Interviewer: The target is a response regulatory domain-containing protein, with this sequence: MKTILLVEDNPQDEKLTLRALRRADVVDRIDVVRDGQQALDYLFRQGEYADREGPLLPTVVLLDIGLPRLSGVEVLAELRAREQTRLLPVVILTSSDEEIDRLGSYRNGANSYVRKPLDFDDFARTVAALGVYWVATNAPPPGLDAR

The starting binder is: QFASEEARLRYMGAFSQLLAALLQLRMKPGPEAEKEVRKAKARARRFFGFSDEEVERIEADVNRFLDRFLAQ

Backbone model:
Amino acid sequence: MKTILLVEDNPQDEKLTLRALRRADVVDRIDVVRDGQQALDYLFRQGEYADREGPLLPTVVLLDIGLPRLSGVEVLAELRAREQTRLLPVVILTSSDEEIDRLGSYRNGANSYVRKPLDFDDFARTVAALGVYWVATNAPPPGLDAR
Amino acid sequence: QFASEEARLRYMGAFSQLLAALLQLRMKPGPEAEKEVRKAKARARRFFGFSDEEVERIEADVNRFLDRFLAQ
């Protein structure tokens, strides 16, 4: 089961992102949380997510934190400090070049930093391409264990 | 292939930044999109430590991916 975790605090951006990912049809499940604490609770099965269904970890985390947000840095630090999530793919989506450059300079462990276009068609294609790439490339193909 | 999972994920991270920028260049060619590609390449060097030659190879890989993705 292939899952994307979307971390997004803006309801309109959430709806646009979900629409784009569903149109691309690359995953079985998309789960949404709205802040950094919820993301940690989801990933470590704590709090309101203690009994969540699905795989132990999502295939990729899309972290869409608007400016100015410090919770994204804290989430990344926690993920990279624990062996279970040290290599979990995290892609930051943000509308700000300043935020991208700041986060990248801190070596916070995000795997990629993608500027979120305002135009819906550009956004949909960008998210679809990212979804195809990360889901198809990051997970081993079925049957590799047969060797 | 890759020497480690960290190396693989580092490559995929730079790939994703270039993918987003190069896709935008294909969708809306022009000086602004070209600037986005230059920024993505600079970030691949600064954030992920790739050389100029490695960035050129990643760019070529992204363009091959986009040829297949958009030809669908």

Designer: All structures and binding outcomes here are computed predictions, not measurements.

Interviewer: What happens with Q17L+R57L?

Designer: It ranks higher than the start and becomes the reference, the design that new mutants are built on and compared with. In helix 1, Q17 rests against target Y113, whereas leucine only grazes target S112 and Y113. Position 57, in helix 3, has no steady target contact either way, and binder R8 and M12 lose target N138. The contacts don't explain the gain.

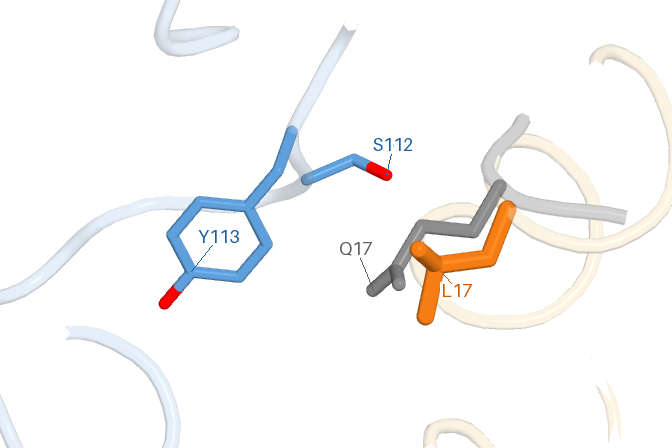
Q17L is shown beside target S112 and Y113, with the old side chain gray, the new one orange and target residues blue. In every panel, a dashed line is a polar contact in that particular model; the text goes by what most predictions agree on, which may be fewer bonds.

Interviewer: How does E5F+F15W+K28H fare?

Designer: It ranks lower. The new helix 1 rings keep the old partners, F5 against target L87 and W15 against target Y133. In a binder loop, K28 trades salt bridges with target D119 and D122 for a histidine hydrogen bond to D122. Histidine is mostly uncharged, but no single substitution can be blamed here.

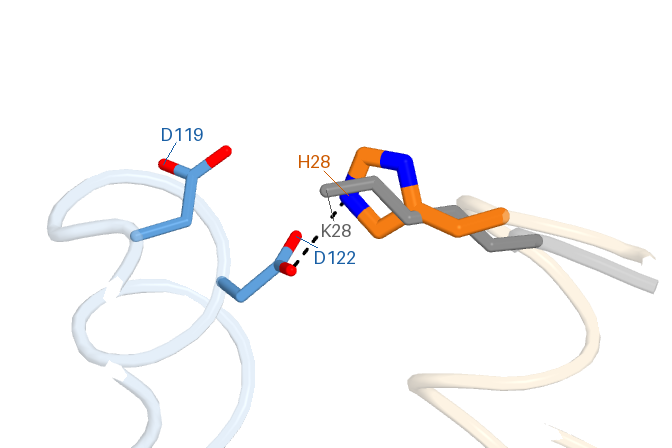
K28H is shown with target D119 and D122.

Interviewer: And G13N+F69M?

Designer: This mutant also ranks lower. The backbone of G13, in helix 1, hydrogen bonds to target S112; asparagine instead bonds to the backbone of target A110 and leans on N111. In helix 3, F69 covers target A128, A129 and V132, while methionine reaches only A129. Either the altered bonding or the smaller nonpolar footprint could be responsible.

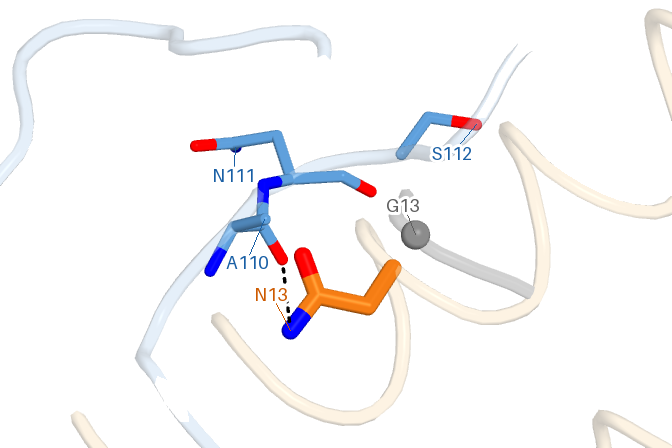
G13N is shown with target A110, N111 and S112.

Interviewer: What about E5L+M27N?

Designer: It ranks about the same, so the reference stays. Position 5 loses touch with target L87. At position 27 of helix 1, methionine's packing against target D122 and R125 gives way to an asparagine hydrogen bond with D122. A polar contact may be a fair exchange on this charged surface.

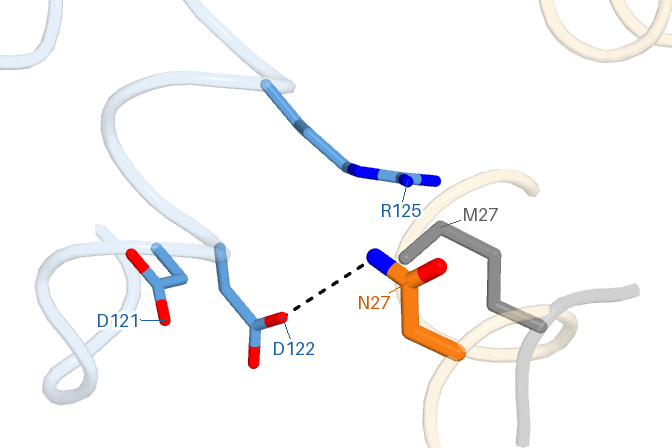
M27N is shown with target D121, D122 and R125.

Interviewer: What does R8I+L17F+F47M do?

Designer: It ranks far lower, and the binder cannot be placed reliably, so there are no new contacts to read. In the reference, R8 has no steady partner and L17 only brushes the target, but F47, in helix 2, lies against target I100, D101, G104 and Y113. Losing that broad ring is a plausible cause, though the other substitutions may contribute.

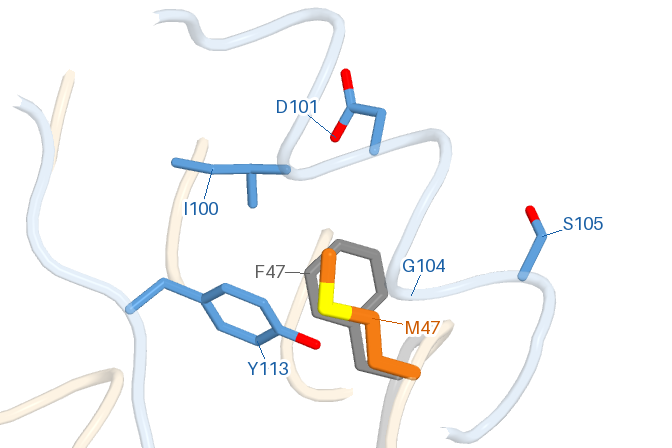
F47M is shown with target I100, D101, G104 and Y113.

Interviewer: Where does Q24Y+K39Y land?

Designer: Far lower than the reference. Q24, in helix 1, touches target D122 and hydrogen bonds to T126, while K39, in helix 2, forms a salt bridge with target D97. The tyrosines merely skim D122 and D97, respectively. Bulky neutral rings seem poor replacements for these polar pairings.

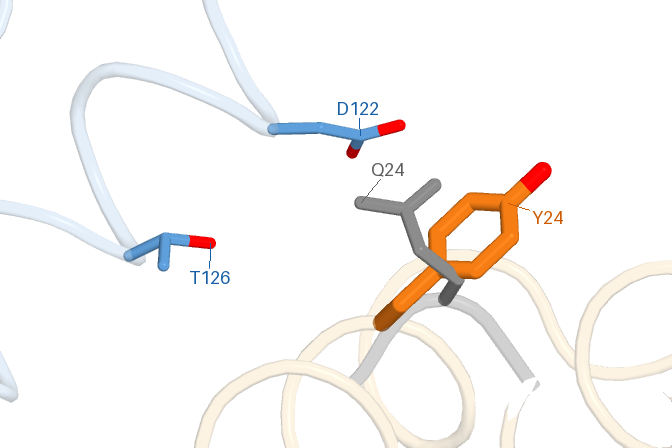
Q24Y is shown with target D122 and T126.

Interviewer: How about Y11M+G13A?

Designer: That ranks far lower too. Binder Y11 lightly touches target Y133, and methionine finds no lasting contact. A13 keeps the backbone hydrogen bond to target S112 and adds packing against N111 and S112. These modest changes don't explain so large a drop, though even a methyl group might be awkward where the helix approaches so closely.

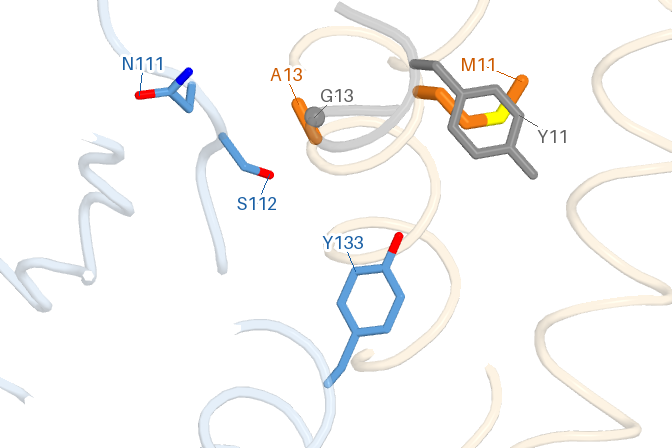
G13A and Y11M are shown with target N111, S112 and Y133.

Interviewer: What comes of S16T+A20N?

Designer: The ranking is essentially unchanged, and neither is kept. Threonine retains a hydroxyl and the hydrogen bond to target W134, while also touching S112. Further along helix 1, N20 turns a faint contact with target T126 into a hydrogen bond. Binder F2 gains target D145 and binder L19 loses target L130, so gains and losses may cancel.

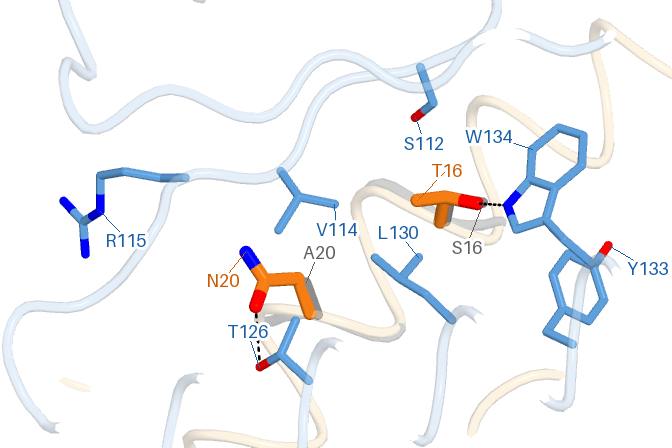
S16T and A20N are shown with target S112, T126, L130 and W134.

Interviewer: And A7E+M12K+L17S, all in helix 1?

Designer: It ranks about level with the reference, which stays. Position 7 has no steady contact either way. K12 lies against target Y133 and W134 as methionine does, probably through its long hydrocarbon stem. S17 hydrogen bonds to target S112 and the Y113 backbone, and binder F48 picks up Y113. Position 17 apparently need not be nonpolar.

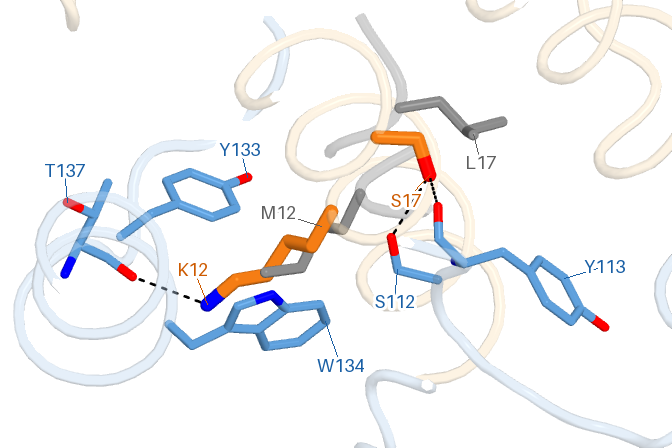
M12K and L17S are shown with target S112, Y113, Y133 and W134.

Interviewer: What is the result for L23V+K28Y?

Designer: It ranks far lower. L23, in helix 1, sits against target R125 and T126, whereas the shorter valine hardly reaches D122 and T126. Y28 hydrogen bonds to target D119 but gives up lysine's salt bridges. The binder shifts, gaining contacts with target N138, G143 and R147 while its G13 loses the bond to target S112. Lost reach, a bulky ring or both may displace it.

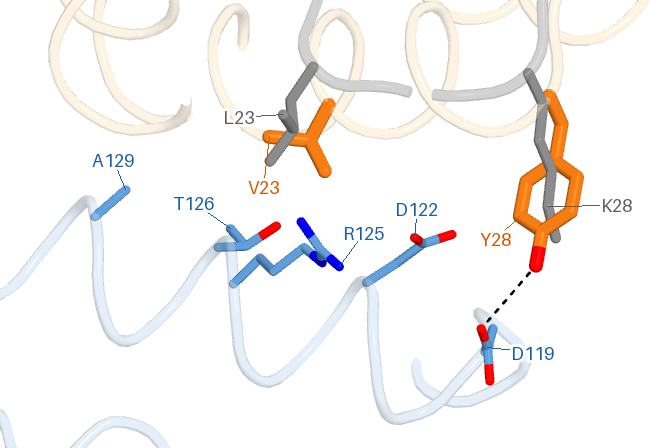
K28Y and L23V are shown with target D119, D122, R125 and T126.

Interviewer: How does F15Y+F48D compare?

Designer: Again, it ranks far lower. Y15 still meets target Y133, but in helix 2, aspartate loses the contact that F48 makes with target N111. The binder moves, and its G13 bond disappears here too. I suspect the exchange of a large nonpolar ring for a small charged group, although that substitution isn't isolated.

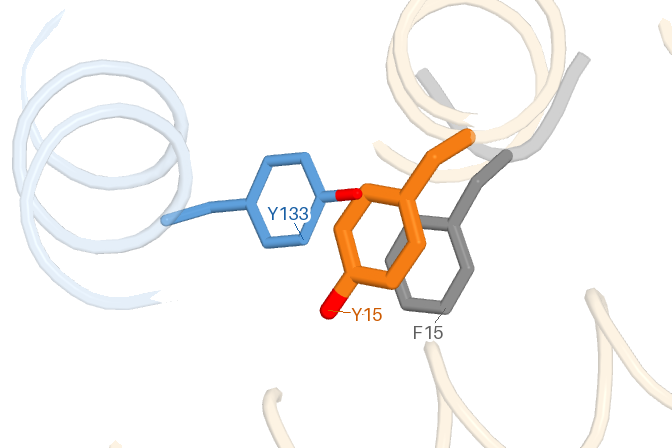
F15Y is shown with target Y133.

Interviewer: What about F15I+R43A?

Designer: This pair ranks far lower. I15 keeps contact with target Y133. R43, in helix 2, forms salt bridges with target D97 and D101 and lies along I100; alanine has neither the charge nor the length, and loses all of this. The binder repositions, its G13 losing target S112 and its F47 losing target Y113. The arginine probably helps anchor helix 2.

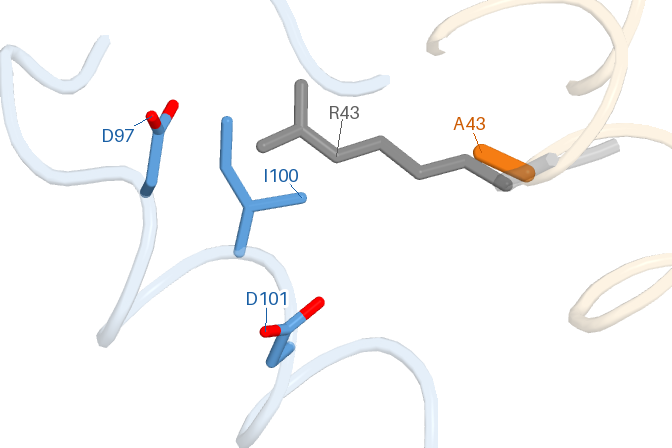
R43A is shown with target D97, I100 and D101.

Interviewer: What happens with M12K+F50Y?

Designer: It ranks higher and becomes the reference. K12 preserves the packing against target Y133 and W134 and adds a hydrogen bond to the T137 backbone. In a binder loop, F50 has no steady partner, but tyrosine reaches target R147. Binder R8, L9 and I58 also gain target N138, P89 and L144, respectively. Closer engagement of the target's tail may help. Since M12K also appears in a level mutant, it cannot simply take the credit.

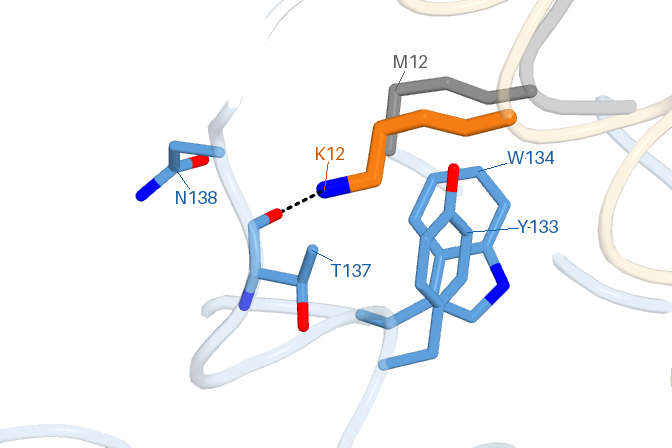
M12K is shown with target Y133, W134, T137 and N138.

Interviewer: And L19K+E54L?

Designer: It ranks far lower, with no dependable placement on the target. In the reference, L19 of helix 1 nestles against target A129 and L130, a nonpolar patch where burying a charge should be costly. E54, in helix 3, touches target L144 and forms a salt bridge with R147, which leucine cannot do. From this mutant alone, either could matter.

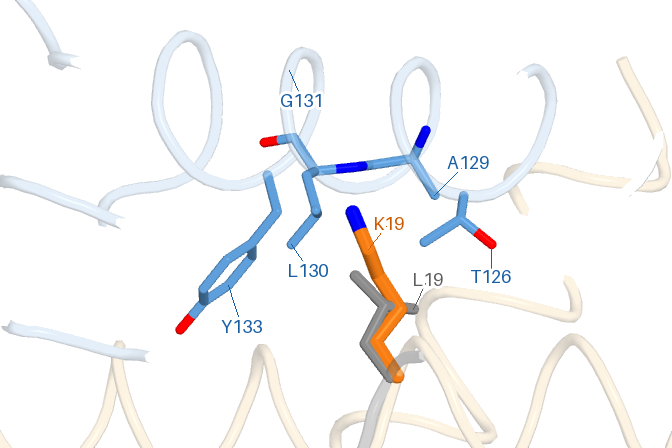
L19K is laid onto the reference's pose, with target T126, A129, L130 and Y133.

Interviewer: How does L17M+E54L do?

Designer: It ranks about the same and isn't carried forward. L17 rests on target Y113 in this reference, while methionine only grazes S112 and Y113. L54 loses target L144 and R147, and other contacts with the tail fall away. The salt bridge thus looks dispensable, which points to L19K as the likely trouble in the previous mutant.

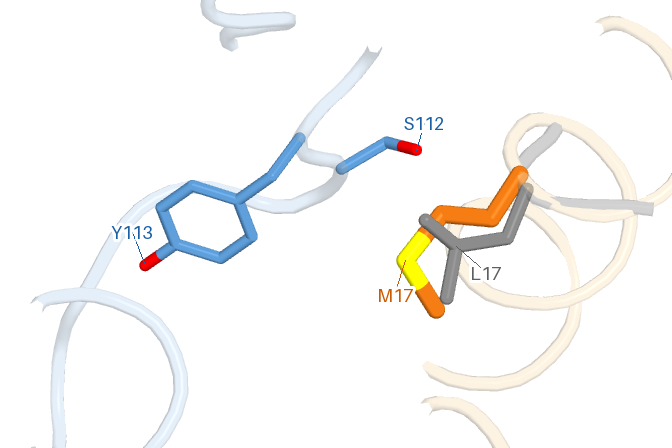
L17M is shown with target S112 and Y113.

Interviewer: What does F47E+I58Q give?

Designer: A lower rank. Of the target residues under the F47 ring, glutamate keeps only G104, and it brings negative charge near target D101. Binder R43 also loses its bonds to target D97. In helix 3, Q58 touches target L144 as isoleucine does, so position 47 is the likelier cause.

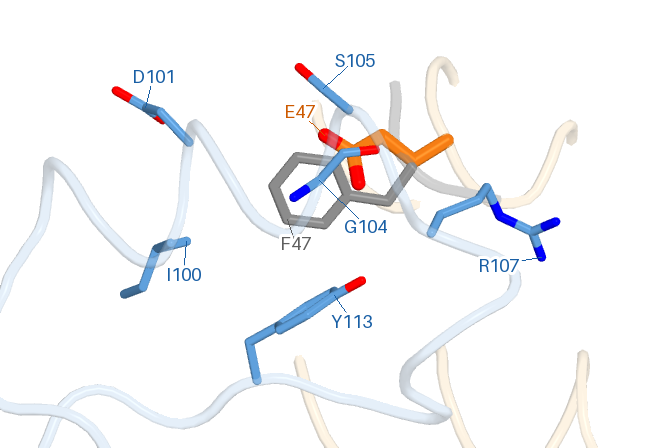
F47E is shown with target I100, D101, G104 and Y113.

Interviewer: How about A7R+L19F+R46L?

Designer: That mutant ranks far lower. R7 loses alanine's contact with target R147, perhaps through like-charge repulsion. F19 meets target T126 and A129 rather than A129 and L130, so the ring may fit differently from leucine. In helix 2, L46 gives up arginine's salt bridge with target D101. Any of these could contribute.

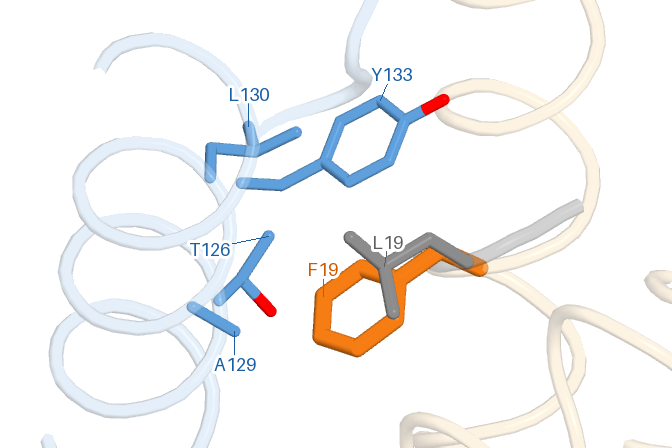
L19F is shown with target T126, A129, L130 and Y133.

Interviewer: And K28H+A42E+A44V?

Designer: It ranks higher, and all three substitutions are kept. H28 gives up the salt bridges with target D119 and D122 but still lies against D122 and hydrogen bonds to it. Positions 42 and 44, in helix 2, have no steady target contact before or after. Binder A20 and Q24 gain target V114 and P117, respectively, while binder R8, L17 and I58 lose contacts. Because K28H also occurs in a lower-ranking mutant, its companions probably matter, but the contacts don't show how.

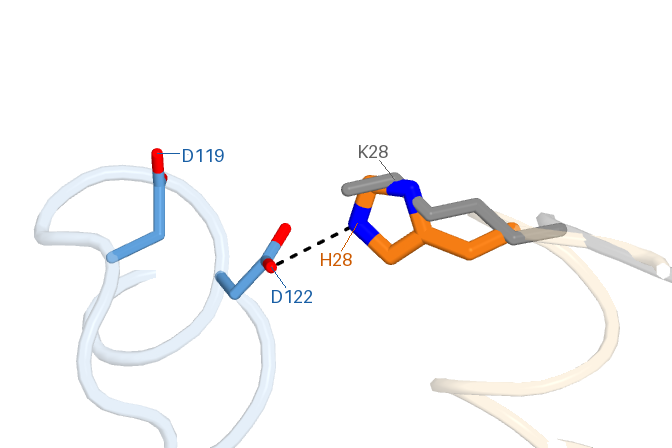
K28H is shown beside target D119 and D122.

Interviewer: Which design is best overall?

Designer: That one, which ranks far higher than the start and has a confidently predicted interface. It carries M12K+Q17L+K28H+A42E+A44V+F50Y+R57L, giving: QFASEEARLRYKGAFSLLLAALLQLRMHPGPEAEKEVRKAKERVRRFFGYSDEEVELIEADVNRFLDRFLAQ

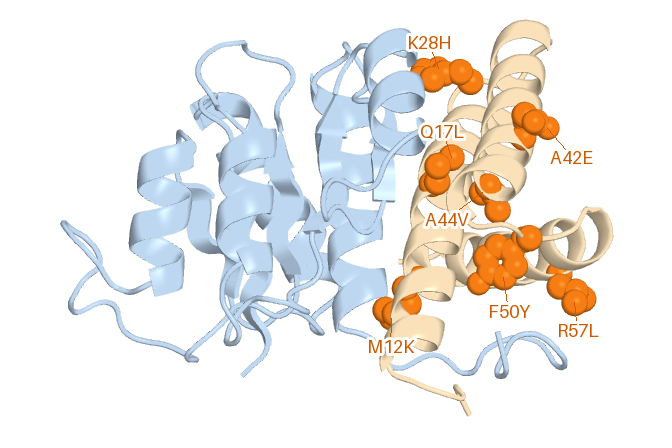
The whole final complex is shown with the target pale blue, the binder pale orange and side chains that differ from the start as orange spheres.

Interviewer: So what does this target want from a binder?

Designer: Every mutant combines substitutions, so lessons about single positions are inferences. Along helix 1, the predictions favor leucine at 19 against target A129 and L130, leucine at 23 against target R125 and T126, and phenylalanine at 15 against target Y133. They also favor glycine at 13 beside target S112, a small hydroxyl side chain at 16 for target W134, and glutamine at 24 near target D122.

On helix 2, they favor positive charges at 39, 43 and 46, facing target D97 and D101, followed by aromatic rings at 47, against target I100 and Y113, and at 48, against target N111. On helix 3, F65 and F69 cover the nonpolar surface around target V132. Lysine at 12 together with tyrosine at 50 is favored, while positions 17, 27 and 54 appear more forgiving.

The predictions argue against putting charge at 19, 47 or 48, enlarging G13, shortening L23, placing tyrosine at 24 or 28, or removing the basic side chains that face the target's acidic patch.